An aspartate on a loop just beyond a short helix marks this site on a bacterial cupin type-2 domain-containing protein. The binder is an antibody Fv. Everything said here about structure and binding comes from computational prediction, not measurement.

Target: MSDSNWKVFVVDALRSQLDGAPVEYQEFLKVLALSCGIYHLAAGSTDMQSPHDEDEVYHVLSGRARMRLGDEERDVTPGTLLYVGATTDHSFFEIEEDMTLLVFFTGTAG

Starting design: VH: QVQLQQSDAELVKPGASVKISCKASGYRFTRQSMHWAKQKPEQGLEWIGYIYPGNGDTKYNEKFKGKATLTADKSSSTAYMQLNSLTSEDSAVYFCKRNSFDHWGQGTTLTVSS VL: DIQMTQSPASLSVSVGETVTITCRASENVGIYLAWYQQKQGKSPQLLVYAASFLADGVPSRFSGSGSGTQYSLKINSLQSEDFGSYYCQHSVKGKITFGGGTRLEIK

Numbering is sequential along each chain, not by an antibody scheme, and residues without a chain label belong to the target. The aspartate, D19, initially hydrogen-bonds to heavy-chain S33 and H35. The heavy chain also covers the strand from V23 to F28, while the light chain rests against the helix at A13, S16 and Q17. Each variant is made from and compared with the template, the best design so far.

## Variant 1: light-chain 91

Light-chain S91K is predicted to bind better. The serine in CDR-L3 only grazes S16, whereas the lysine forms a salt bridge with D19, lies against Q17 and hydrogen-bonds to its backbone. Its reach and positive charge probably suit this acidic spot. The variant becomes the template.

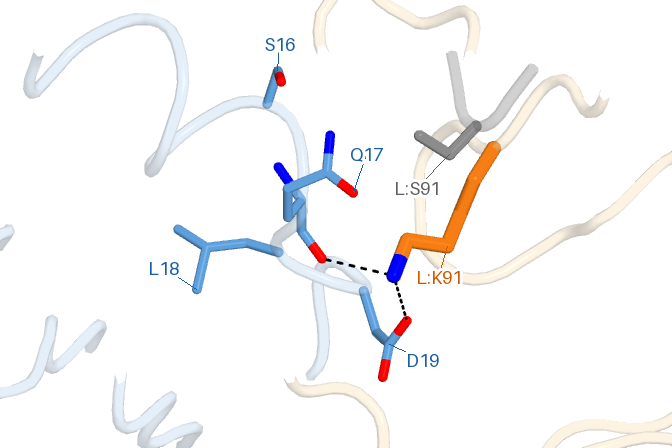
Light-chain S91K, with the old side chain gray, the new one orange, and target S16, Q17, L18 and D19 blue. These views use one predicted model apiece and draw its polar contacts as dashes; the text follows the consensus of the predictions, so the two can differ.

## Variant 2: heavy-chain 52

With heavy-chain Y52L, predicted binding is essentially unchanged. The tyrosine rests on V23, while the leucine only brushes V23 and M48, so the aromatic ring appears dispensable. The mutation is not kept.

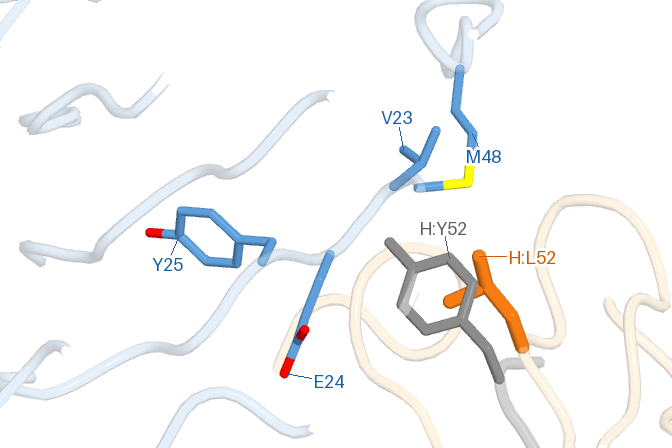
Heavy-chain Y52L with target V23, E24, Y25 and M48.

## Variant 3: heavy-chain 33, light-chain 53 and 93

Heavy-chain S33Q with light-chain F53K/K93D underperforms in silico. The glutamine hydrogen-bonds to the V23 backbone instead of D19, and the lysine gives up the phenylalanine's nonpolar contacts with V10 and A13. The new aspartate meets G20 and makes a backbone hydrogen bond with D19, but the pose shifts and heavy-chain H35 loses its bond to D19. Losses on either chain could be responsible.

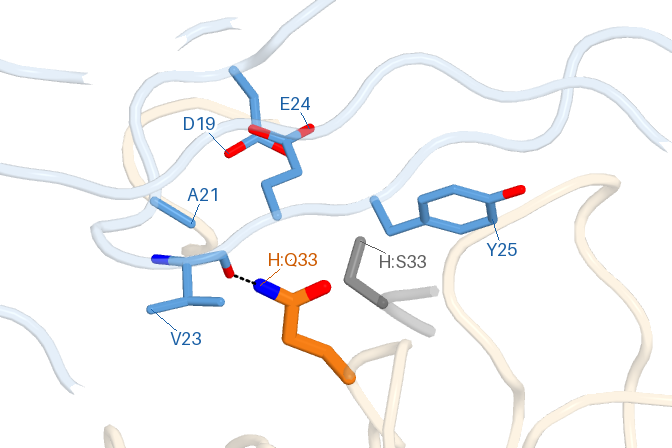
Heavy-chain S33Q with target D19, A21, V23, E24 and Y25.

## Variant 4: heavy-chain 33 and 57

Heavy-chain S33L/D57W is predicted to improve binding. The leucine trades the serine's hydrogen bond to D19 for packing against D19, A21 and E24. The tryptophan lies on P22, which the aspartate scarcely reached. Covering the loop with nonpolar surface plausibly helps, as may removing a negative charge near an acidic target, but the two contributions cannot be separated. Both mutations enter the template.

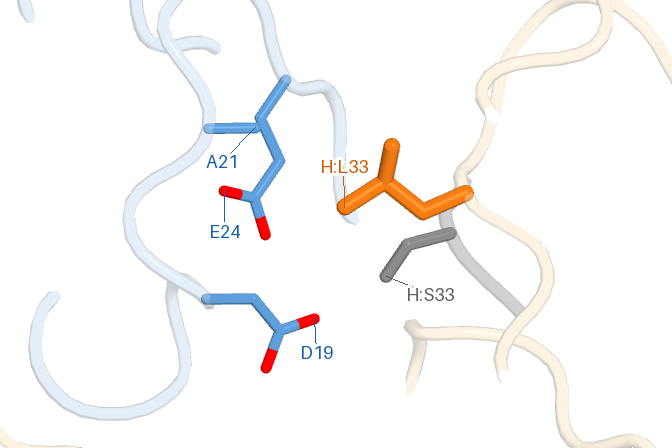
Heavy-chain S33L with target D19, A21 and E24.

## Variant 5: heavy-chain 33

Heavy-chain L33P is predicted to bind far worse. Proline keeps the contact with D19 but loses A21 and E24, and heavy-chain N99 no longer bonds to the Y25 backbone. Shorter reach is a likely cause, and proline's constrained backbone may also disturb CDR-H1.

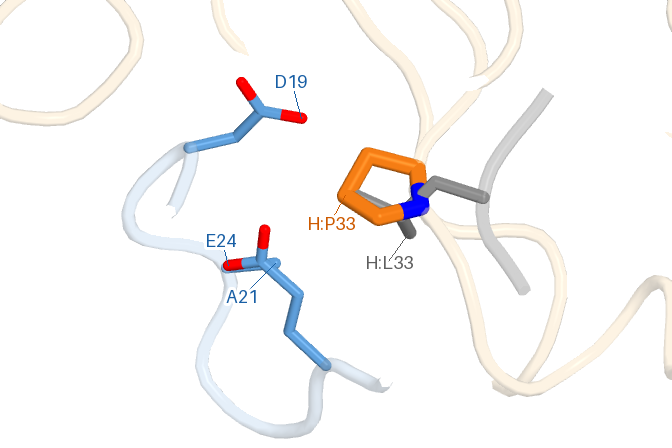
Heavy-chain L33P with target D19, A21 and E24.

## Variant 6: heavy-chain 33 and 100, light-chain 32

For heavy-chain L33N/S100H with light-chain Y32N, predicted binding is sharply reduced. Heavy-chain N33 hydrogen-bonds to D19 but leaves A21 and E24. The histidine lies against Q17 and Q26 without the serine's bond to the E27 backbone, and light-chain N32 retains little of the tyrosine's contact with S16. The regained bond to D19 apparently cannot offset these losses.

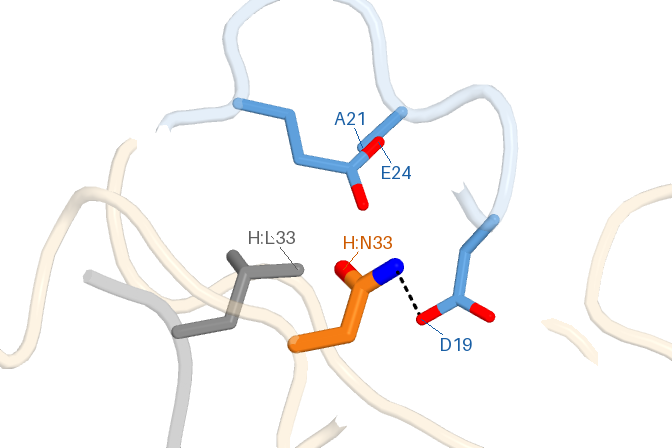
Heavy-chain L33N with target D19, A21 and E24.

## Variant 7: light-chain 51 and 96

Light-chain A51V/I96L is inferior by the score. Neither new residue makes a steady target contact, and of the old pair only the isoleucine grazed D19. Even so, the pose shifts, heavy-chain L33 leaves D19, and heavy-chain Q32 loses its bond to the E27 backbone. The effect may be indirect, through packing within the antibody.

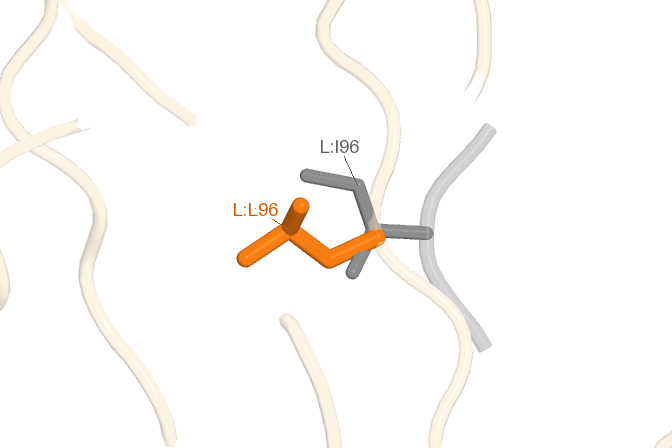
Light-chain I96L, with the old binder laid onto the new pose and no target residue near enough to draw.

## Variant 8: heavy-chain 28, light-chain 95

Heavy-chain R28Q with light-chain K95P leaves predicted binding about the same. The arginine's salt bridges with D53 and E54 give way to a faint contact with E54, while the light-chain position engages the target in neither form. These bridges seem to contribute little. The template stays as it is.

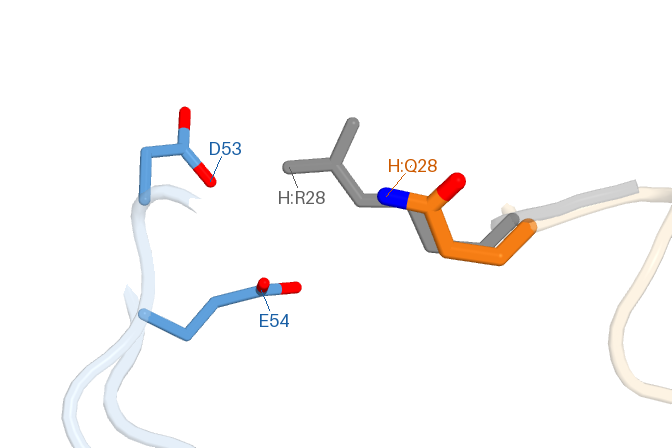
Heavy-chain R28Q with target D53 and E54.

## Variant 9: heavy-chain 31

Heavy-chain R31F is about level with the template in silico. The arginine lies against Y25 and F105 and pairs with E54; the phenylalanine lies against Y25 and Q49 and forms a backbone hydrogen bond with Y25. One set of contacts may compensate for the other. The mutation is not carried forward.

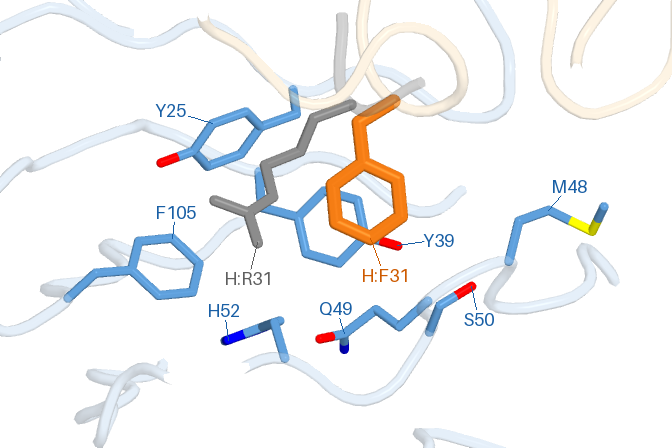
Heavy-chain R31F with target residues including Y25, Y39, Q49 and F105.

## Variant 10: light-chain 52 and 55

Light-chain S52E/A55G makes no clear difference to predicted binding. Neither CDR-L2 position holds a steady target contact before or after, and heavy-chain R28 loses its bridge to D53 without evident cost. The template is retained.

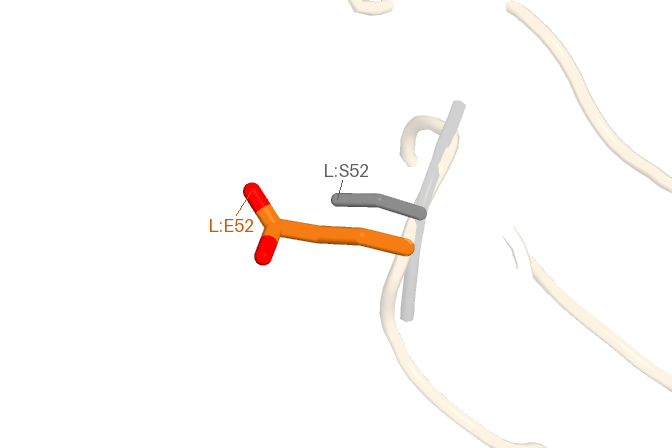
Light-chain S52E, with no target residue near enough to draw.

## Variant 11: heavy-chain 28 and 33, light-chain 56

Heavy-chain R28K/L33R with light-chain D56Y is predicted to impair binding severely. The replaced residues supplied, respectively, salt bridges to D53 and E54, packing around D19, and a salt bridge to K7. The variant cannot be placed reliably on the target, so no new contacts explain the result.

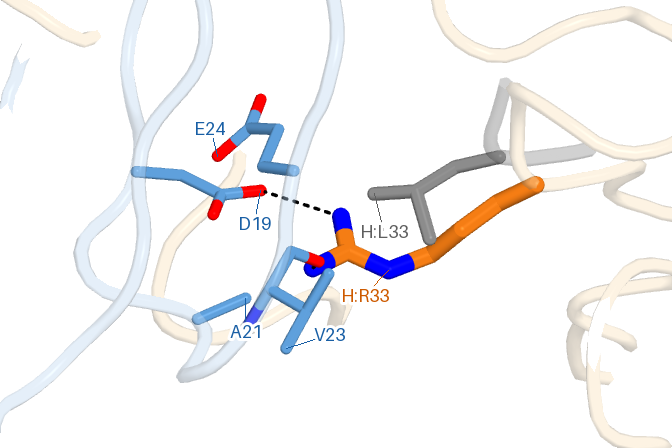
Heavy-chain L33R with target D19, A21, V23 and E24.

## Variant 12: heavy-chain 30 and 57, light-chain 91

Heavy-chain T30N/W57D with light-chain K91S is far inferior by the score. The contact with P22 disappears with the tryptophan. The serine hydrogen-bonds to D19 but replaces neither the lysine's salt bridge nor its bond to the Q17 backbone. Heavy-chain position 30 has no steady contact either way, so the two reversions are the likelier causes.

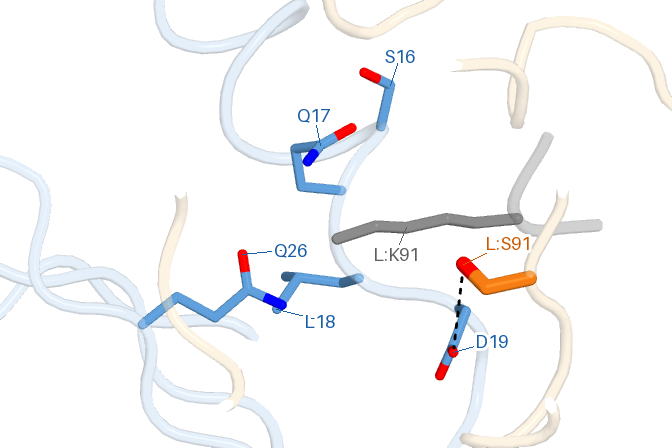
Light-chain K91S with target S16, Q17, L18, D19 and Q26.

## Variant 13: heavy-chain 99 and 101, light-chain 94

Heavy-chain N99V/F101I with light-chain G94R is predicted to bind worse. The valine still touches Q26 but lacks the asparagine's hydrogen bonds to E24, Y25 and Q26. The isoleucine keeps the contact with F28 and adds E27 and L29, and the arginine bonds to the backbone of G20, which the glycine only skimmed. The lost polar network may outweigh these gains.

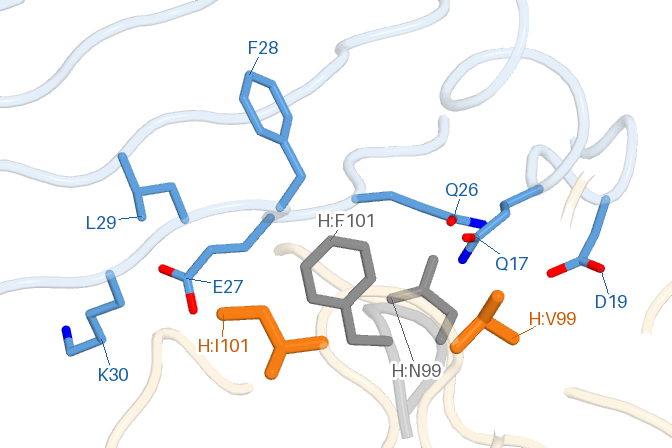
Heavy-chain N99V/F101I with target residues including Q26, E27, F28 and L29.

## Variant 14: heavy-chain 100

Heavy-chain S100R underperforms by a wide margin in silico. The serine sits against E27 and bonds to its backbone. The arginine instead lies on F28, which heavy-chain F101 no longer contacts. A long side chain here probably crowds its neighbour in CDR-H3.

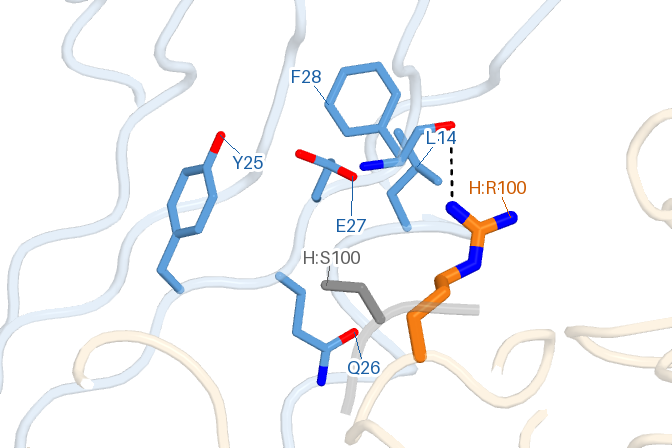
Heavy-chain S100R with target L14, Y25, Q26, E27 and F28.

## Variant 15: heavy-chain 52 and 54, light-chain 55

With heavy-chain Y52L/G54L and light-chain A55G, predicted binding is improved. Both leucines press against V23, which the tyrosine contacted but the heavy-chain glycine did not. The light-chain position still makes no steady contact. Since heavy-chain Y52L and light-chain A55G appeared in neutral variants, extra nonpolar cover from heavy-chain L54 is a plausible explanation, though no variant isolates it. All three mutations are kept.

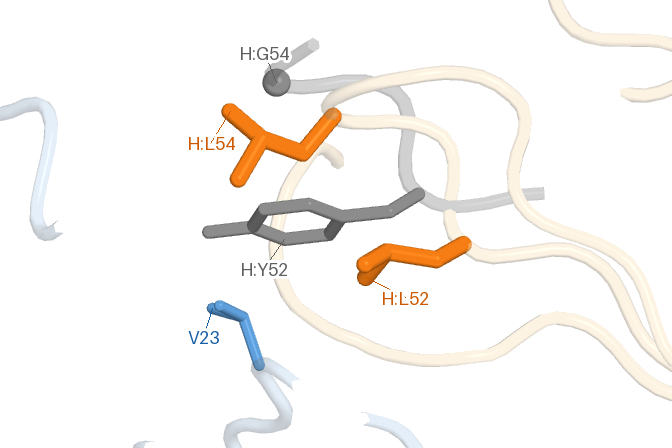
Heavy-chain Y52L/G54L with target V23.

## The resulting interface

Variant 15 is the best overall and is predicted to bind far better than the starting design, with a confidently modelled interface. It carries heavy-chain S33L/Y52L/G54L/D57W and light-chain A55G/S91K.

Final design: VH: QVQLQQSDAELVKPGASVKISCKASGYRFTRQLMHWAKQKPEQGLEWIGYILPLNGWTKYNEKFKGKATLTADKSSSTAYMQLNSLTSEDSAVYFCKRNSFDHWGQGTTLTVSS VL: DIQMTQSPASLSVSVGETVTITCRASENVGIYLAWYQQKQGKSPQLLVYAASFLGDGVPSRFSGSGSGTQYSLKINSLQSEDFGSYYCQHKVKGKITFGGGTRLEIK

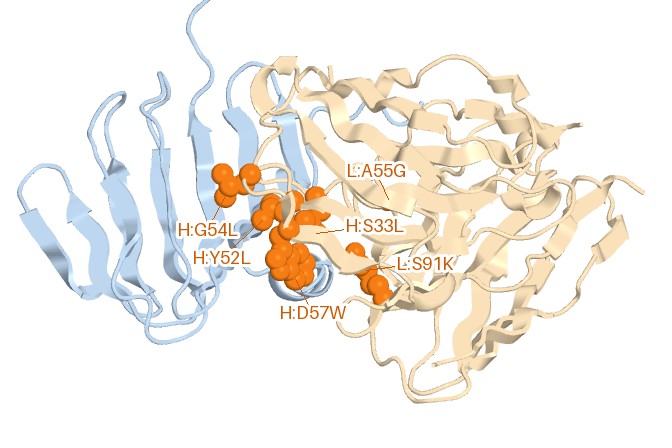
The final complex, with the target pale blue, the binder pale orange, and side chains that differ from the start as orange spheres.

The predictions favor a binder that meets D19 with a positive charge at light-chain 91 and a hydrogen bond from heavy-chain 35. Nearby they favor nonpolar cover: leucine at heavy-chain 33 against D19, A21 and E24, a large aromatic at heavy-chain 57 over P22, and leucines at heavy-chain 52 and 54 on V23. Along Q26 to F28, the preferred designs keep small polar residues at heavy-chain 99 and 100, followed by phenylalanine. They also keep light-chain aromatics at 32, 49 and 53 against the helix.

The salt bridges to D53 and E54 appear optional. The clearest things to avoid are proline at heavy-chain 33 and arginine at heavy-chain 100. Combined mutations also argue, less directly, against glutamine, asparagine or arginine at heavy-chain 33, against stripping the aromatics that face the helix, and against assuming that conservative changes outside the contact surface are harmless.